The surface of the Rhodobacterales DUF2147 domain-containing protein covered by the binder consisted mainly of strands, with a connecting loop and a short stretch of helix. It presented valine, proline and tyrosine side chains alongside charged and polar ones. A ranked series of mutants of a 64-residue helical minibinder was examined against it, each derived from the best design so far, termed the parent. Every structure and binding outcome described here came from computation rather than experiment.

Target sequence: MPSGLGVLLVGDVPVKKLYLTSLFLIFMTTQALARDPVLGVWQAPPDRKGQIGHIQISPCGSMLCGTIIQAYDPSGKEVVTPNVGKRLFWNMKVEGAGAYGGGRVFVPAHNREYDAAMKLQGQKLSVKGCVGPVCQGQVWTRVR

Starting binder sequence: MNLSPEGRKIYKKYSKKVREGIKKGKKEGVKKSEILAYIKNMLEQNIDDEEVKKELVKLAKKLL

In silico complex, binder last:
């Protein structure tokens, strides 16, 4: 009976290489499915009334959009405003190295749209509106 | 104008932005008062030197 054939073909090196290759492929596919780090919910600084908005950044087609999902008064109480549920910015494109651009933003205080861009640095997001090279902006902090 | 050498560098950089922003704002039909407000906000957020900010606001008002 050829009892040596089944044992001789099973070695640690081929099995370790196969597992490492499979783990590497699984790890690479997991990273390829990771969402953009800017996605989530962000808090804007208080407006002129002291109200604070939460903005959800999510995919909108191949680009990114920001929607006002909640507003709070200065005491931290949730309020309903006409802007809750409205898209604050849209058409934002990933530009790499934490940069995003080519978007449009609606600024309620001005009742106007501006060209929009963002820069992500850790848990802070610089969001700006521009008229040509004349820009102003806010720093948003991550909520979730 | 009484700007330091560093202040003159900042003024030169932002005067170019002020001119281009006014040109684009007028082309898009933005009211002059809104263009000026936008410029003032940009200067306040980016420039600490009060003399530089004053000179850039003066330039903006002259061009508008």
């Amino acid at each position: 009976m050829p009892s040596g054939l089944g044992v001789l073909l099973v070695g640690d090196v081929p099995v370790k290489k196969l597992y490492l290759t499979s783990l590497f492929l699984i790890f690479m596919t997991t990273q390829a499915l990771a969402r953009d780090p800017v996605l989530g919910v962000w808090q804007a600084p208080p407006d002129r009334k002291g109200q604070i908005g939460h903005i959800q950044i999510s995919p909108c087609g191949s680009m990114l959009c920001g929607t006002i999902i909640q507003a709070y008064d200065p005491s931290g109480k949730e309020v309903v405003t006409p802007n809750v549920g409205k898209r604050l910015f849209w058409n934002m494109k990933v530009e790499g190295a934490g940069a995003y651009g080519g978007g449009r933003v609606f600024v309620p205080a001005h009742n106007r749209e501006y060209d929009a861009a963002m820069k992500l640095q850790g848990q802070k997001l610089s969001v700006k509106g521009c008229v040509g090279p004349v820009c102003q902006g806010q720093v948003w902090t991550r909520v979730r | 104008m009484n700007l330091s050498p560093e202040g003159r560098k900042i003024y030169k950089k932002y005067s170019k932005k002020v001119r281009e922003g006014i040109k684009k704002g007028k082309k898009e039909g933005v009211k002059k008062s809104e263009i000026l407000a936008y410029i003032k906000n940009m200067l306040e957020q980016n420039i600490d030197d009060e003399e530089v900010k004053k000179e850039l606001v003066k330039l903006a008002k002259k061009l508008l």

In the starting model, the binder's first helix placed Lys17 and Glu20 against target Pro133, while Lys24 formed a salt bridge with target Asp115. Val30, in the following loop, rested on target Arg112. From the second helix, Tyr38, Ile39 and Met42 converged on target Val134, while Asn41 and Gln45 formed hydrogen bonds to target Gln136 and the Gly137 backbone, respectively. All mutations below refer to the binder.

## Val30Gln and Glu34Tyr

Together, Val30Gln and Glu34Tyr were predicted to be unfavorable for binding. In the parent, loop residue Val30 lay against target Arg112, which Glu34 of the second helix only grazed. The mutant could not be placed reliably on the target, so its contacts were unknown, and neither mutation could be blamed individually. The starting design remained the parent.

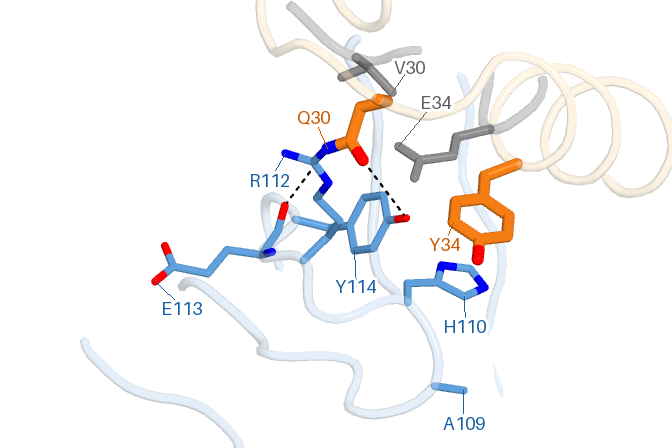
Val30Gln and Glu34Tyr, with old side chains in gray, new ones in orange, and target residues, including His110, Arg112 and Tyr114, in blue. These views use one predicted model apiece and draw its polar contacts as dashes; only those that persist from model to model count as bonds in the text.

## Lys17Arg and Glu20Phe

The mutant carrying Lys17Arg and Glu20Phe had lower predicted affinity than the parent. Both original side chains extended from the first helix onto target Pro133. Bulkier replacements may have fitted poorly around this rigid loop residue, although no dependable complex was available to confirm this. The pair was discarded.

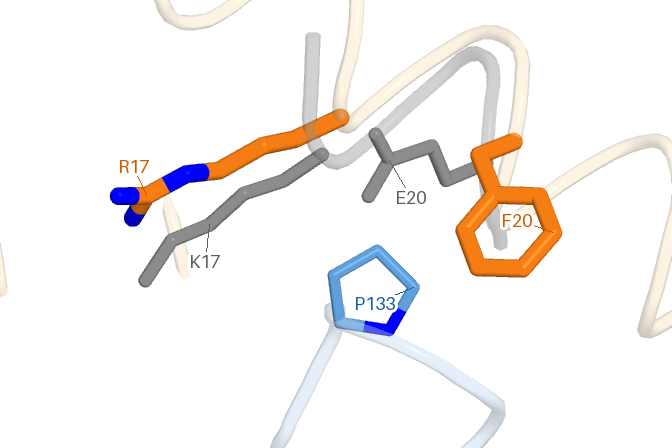
Lys17Arg and Glu20Phe beside target Pro133.

## Gln45Phe

The Gln45Phe mutant was expected to bind the target worse and was set aside. Gln45, on the second helix, had formed a hydrogen bond to the backbone of target Gly137. A large nonpolar ring was plausibly a poor partner for that polar backbone, but the mutant's binding geometry was unresolved.

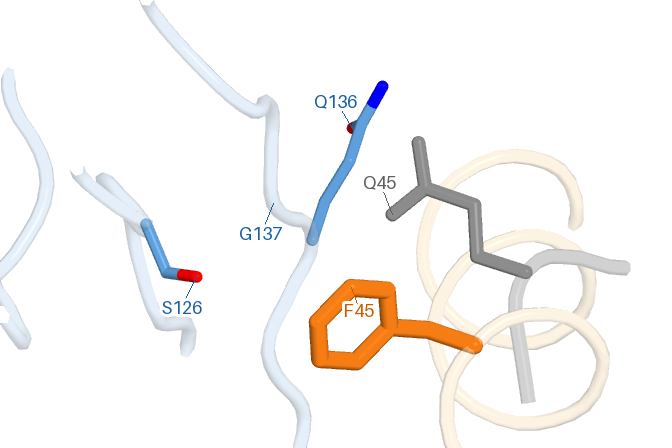
Gln45Phe with target Ser126, Gln136 and Gly137.

## Tyr38Ile

Tyr38Ile was predicted to be highly favorable for binding, and this mutant became the parent. From the second helix, the tyrosine had touched target Tyr114, Gly129 to Val131, and Val134 to Gln136, with a hydrogen bond to the Gly129 backbone. Isoleucine settled on a smaller patch formed by target Tyr114, Val134 and Cys135. Elsewhere, binder Glu34 gained contact with target His110, and binder Lys24 lost contact with target Gly132.

A compact aliphatic side chain may have let the helix seat more comfortably on this hydrophobic patch. The tyrosine's wider reach and hydrogen bond had evidently been no guarantee of a good fit.

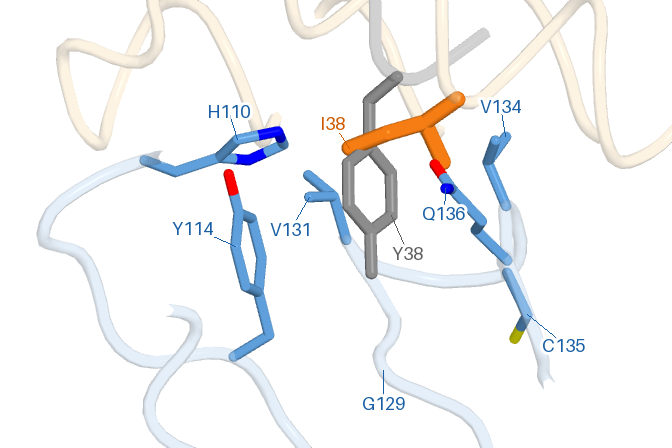
Tyr38Ile among target residues including Tyr114, Val134 and Cys135.

## Met42Val

Relative to the new parent, Met42Val gave much lower computed affinity and was rejected. Met42, one helical turn beyond Ile38, had leaned on target Val134. The mutant yielded no trustworthy arrangement, but valine is shorter and less suited to helices than methionine, so hydrophobicity alone was probably insufficient here.

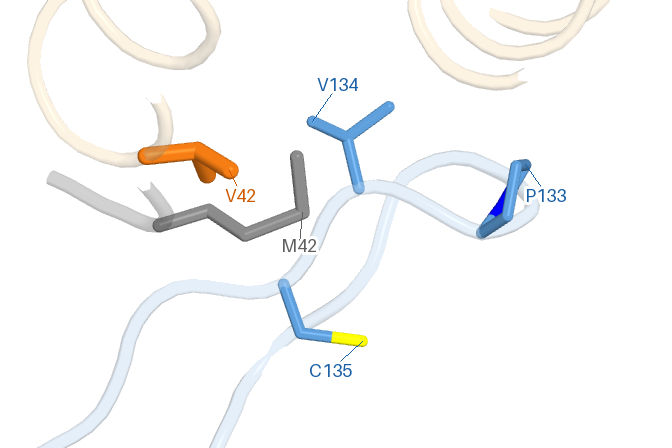
Met42Val with target Pro133, Val134 and Cys135.

## Val30Glu

The Val30Glu mutant was predicted to bind far worse, and valine was kept. Because this loop position adjoined target Arg112, a glutamate might have seemed a natural salt-bridge partner, yet no well-defined complex emerged. Valine may instead have served as a nonpolar surface for the arginine side chain to lie against, a reading compatible with the earlier double mutant containing Val30Gln.

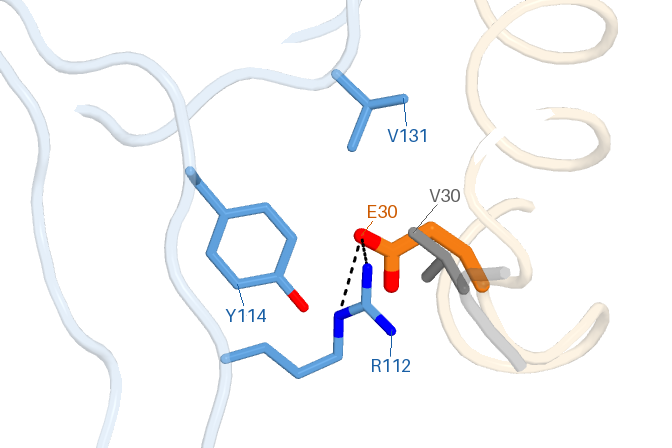
Val30Glu with target Arg112, Tyr114 and Val131.

## Glu28Phe

Glu28Phe was computed to be strongly unfavorable for binding and was dropped. In the parent, Glu28 of the first helix made a backbone hydrogen bond to target Arg112. Such a bond does not directly require glutamate, so the cost may have come from replacing a negative charge near the arginine with a bulky ring. The mutant's placement was too uncertain to settle this.

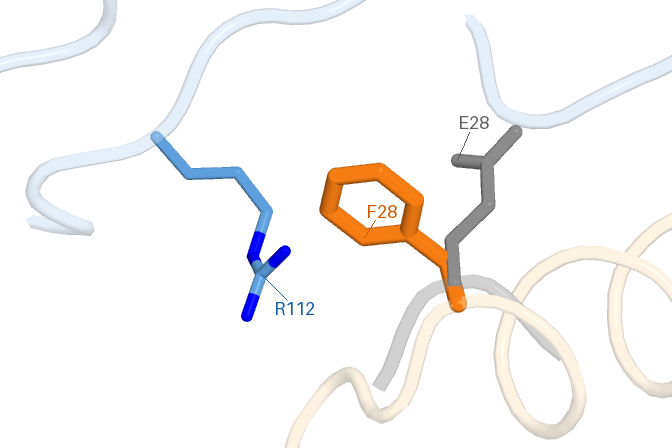
Glu28Phe near target Arg112, with the mutant superimposed on the parent's pose.

## Gly29Asp

Predicted affinity for Gly29Asp was far below that of the parent, which was retained. Loop residue Gly29 had also engaged target Arg112 through a backbone hydrogen bond, whereas the mutant had no reliable bound orientation. Glycine permits backbone angles that are costly for other residues, and the loop may have needed these more than another negative charge.

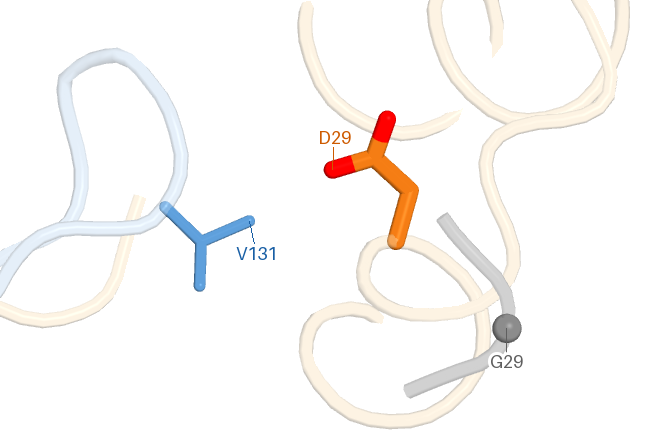
Gly29Asp near target Val131, with the mutant overlaid on the parent's pose.

## Lys17Trp and Gln45Lys

With Lys17Trp and Gln45Lys, the binder was expected to bind much worse, and neither mutation was kept. Lys17 on the first helix had rested on target Pro133, while Gln45 on the second only brushed target Gly137 in this model of the parent. The mutant's contacts could not be assigned, and the effect of the large indole could not be separated from that of the new lysine.

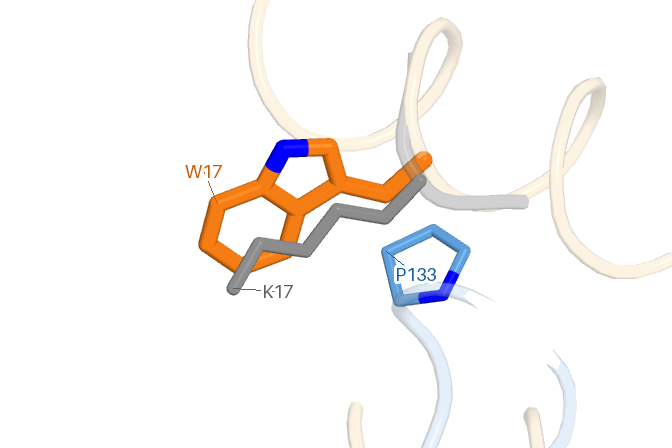
Lys17Trp beside target Pro133.

## Glu34Asn

Glu34Asn was predicted to be favorable for binding and was carried forward with Ile38. This second-helix position lay against target His110 both before and after the mutation. The side chain became shorter and lost its charge, but the unchanged contact did not explain the improvement.

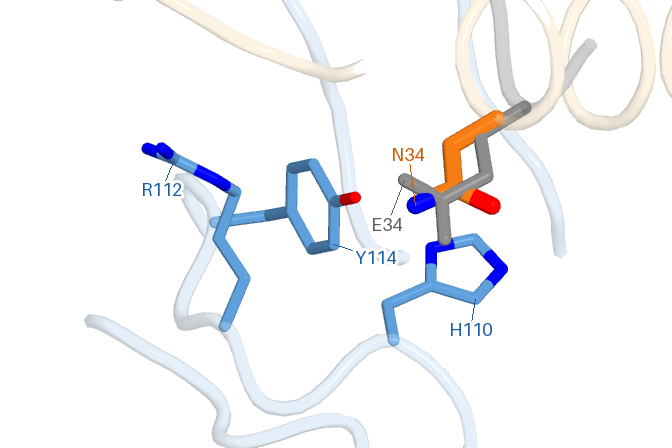
Glu34Asn with target His110, Arg112 and Tyr114.

## Gln45Ile

Gln45Ile lowered the modelled affinity relative to the parent and was not adopted. Isoleucine still touched target Gly137 but could not reproduce the glutamine's hydrogen bond to its backbone, although binder Asn41 gained such a bond. As with phenylalanine, the result suggested that a nonpolar side chain was ill suited to this part of the interface.

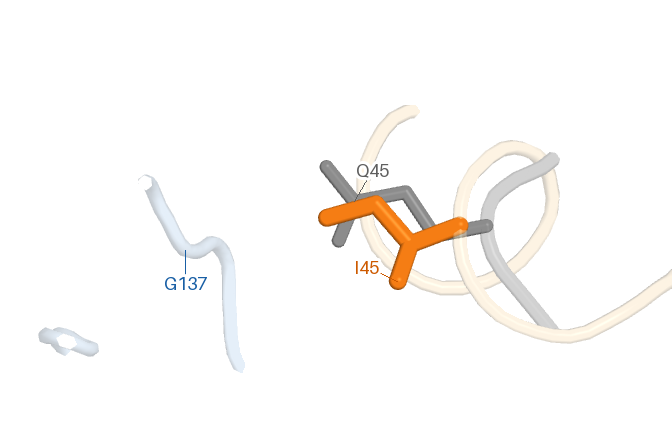
Gln45Ile beside target Gly137.

## Ile35Met

The Ile35Met mutant was predicted to bind better and became the parent. Ile35, on the second helix, had made no persistent contact with the target, whereas methionine reached target Val131 and Val134. Its longer, flexible side chain probably extended the hydrophobic patch already covered by binder Ile38, Ile39 and Met42.

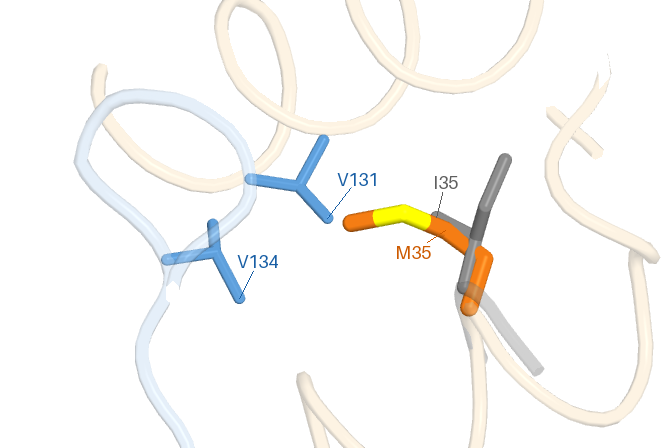
Ile35Met with target Val131 and Val134.

## Gln45Glu

Gln45Glu was computed to be roughly neutral for binding, so glutamine stayed. The hydrogen bond to the target Gly137 backbone gave way to a glancing contact. Binder Asn41 also lost its bond to that backbone, and binder Ile38 lost contact with target Gln136. Since these losses were tolerated, a flexible polar side chain at position 45 seemed more important than the particular hydrogen bond.

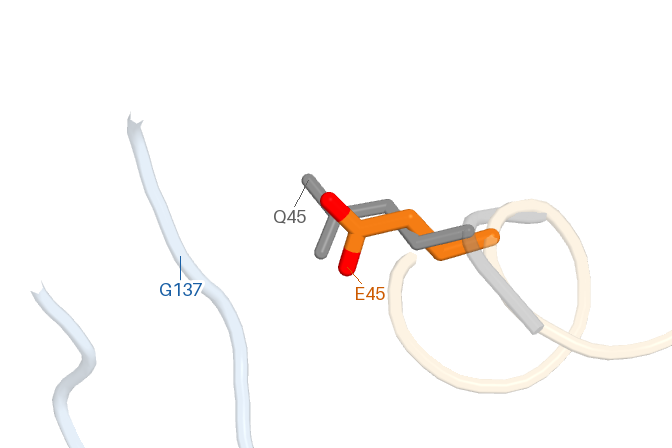
Gln45Glu beside target Gly137.

## Val18Gly and Asn34Met

The combination of Val18Gly and Asn34Met had far lower predicted affinity than the parent and was discarded. Val18, on the first helix, had lightly touched target Val134; glycine made no lasting contact, while Met34 still met target His110. The binder shifted on the target, losing the salt bridge from its Lys24 to target Asp115 and the contacts of its Val30 with target Arg112 and Tyr114. Glycine may have destabilized the first helix, but neither mutation was examined alone.

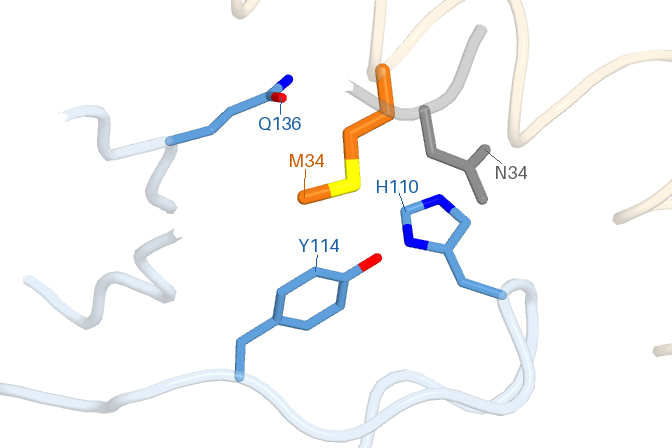
Asn34Met with target His110, Tyr114 and Gln136.

## Lys17Arg and Gly25Pro

The mutant bearing Lys17Arg and Gly25Pro was expected to bind far worse, leaving the parent unchanged. In the first helix, Lys17 had contacted target Pro133, and Gly25 had skimmed target Val131. No credible bound structure was obtained for the mutant. Proline could have distorted the helix, although Lys17Arg had appeared in another unfavorable pair and might also have contributed.

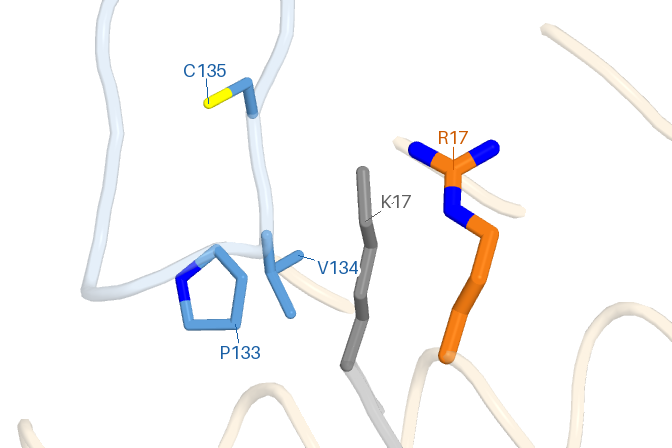
Lys17Arg with target Pro133, Val134 and Cys135.

## Asn34Asp

Asn34Asp was predicted to be neutral for binding and was not taken forward. Aspartate preserved the contact with target His110, though binder Val30 lost its contact with target Tyr114. The two side chains are nearly identical in shape, so the comparison suggested that a negative charge here mattered little.

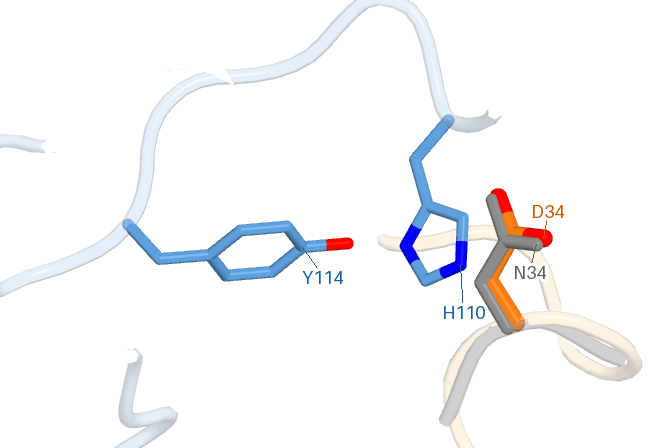
Asn34Asp with target His110 and Tyr114.

## Asn34Glu

Asn34Glu, which restored the starting residue, gave a computed affinity similar to the parent's, and asparagine was retained. Glutamate again lay against target His110. Binder Asn41 switched its hydrogen bond from the target Gly137 backbone to target Gln136, while binder Val30 and Ile38 lost contact with target Tyr114 and Cys135, respectively. Asparagine's earlier advantage was therefore not evident with Met35 present and may have depended on the surrounding sequence.

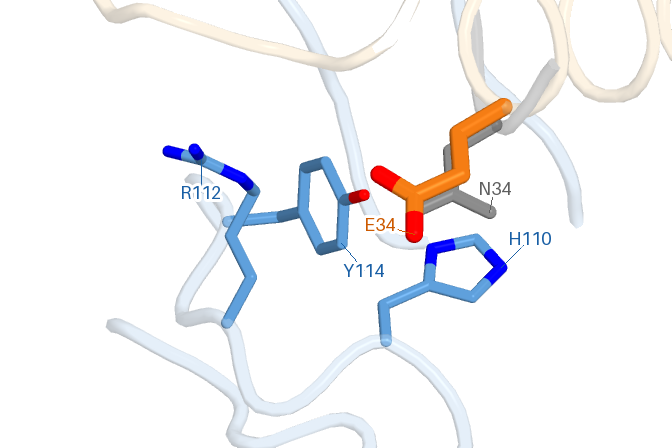
Asn34Glu with target His110, Arg112 and Tyr114.

## Asn34His and Ala37Ser

Asn34His and Ala37Ser were jointly predicted to be favorable for binding, and both were kept. On the second helix, His34 maintained the contact with target His110, while Ser37 grazed that residue as well as target Gln136, which alanine had also brushed. Binder Asn41 exchanged its hydrogen bond to the target Gly137 backbone for one to target Gln136, and contact with target Cys135 passed from binder Ile38 to Met42. The imidazole may have fitted well against the target histidine, or the hydroxyl may have suited its polar surroundings, but their contributions were not separated.

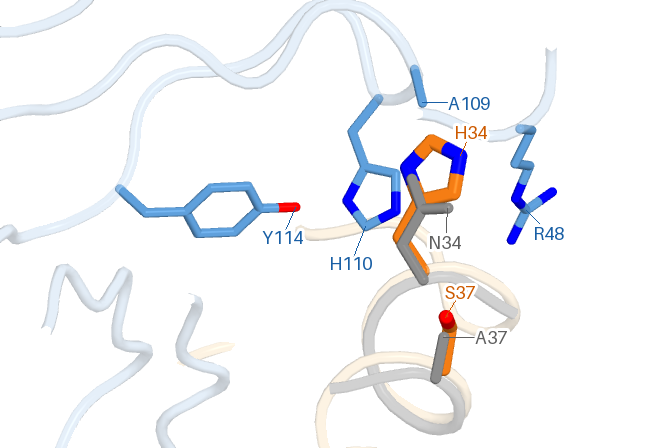
Asn34His and Ala37Ser with target Arg48, Ala109, His110 and Tyr114.

## The resulting design and the target's preferences

The best design of the series differed from the start by Glu34His, Ile35Met, Ala37Ser and Tyr38Ile. It was predicted to bind far better than the starting design, and its interface was modelled with confidence.

Final binder sequence: MNLSPEGRKIYKKYSKKVREGIKKGKKEGVKKSHMLSIIKNMLEQNIDDEEVKKELVKLAKKLL

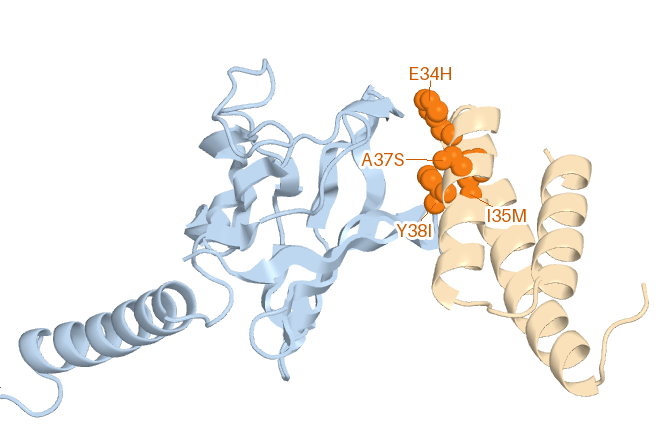
The whole final complex, with the target in pale blue, the binder in pale orange, and side chains that differ from the start as orange spheres.

Above all, the predictions favored an aliphatic face on the binder's second helix, centered on target Val134 and extending to Val131 and Tyr114. This meant isoleucine rather than tyrosine at position 38, long and flexible methionines at 35 and 42, and Ile39 alongside them. Polar residues were favored around this core: His34 with Ser37 near target His110, Asn41 bonded to target Gln136, and glutamine or glutamate at 45 near target Gly137.

The favored design also kept binder Lys17 and Glu20 on target Pro133 and the salt bridge from binder Lys24 to target Asp115. Around target Arg112, the predictions preferred a binder with acidic Glu28, which formed both a salt bridge and a backbone hydrogen bond in the final model, followed by glycine at 29 and nonpolar valine at 30. They argued against shortening Met42 to valine, placing hydrophobic residues at 28 or 45, and introducing acids at 29 or 30. Bulkier residues facing target Pro133, and new glycines or prolines in the first helix, also appeared best avoided, although that evidence came only from double mutants.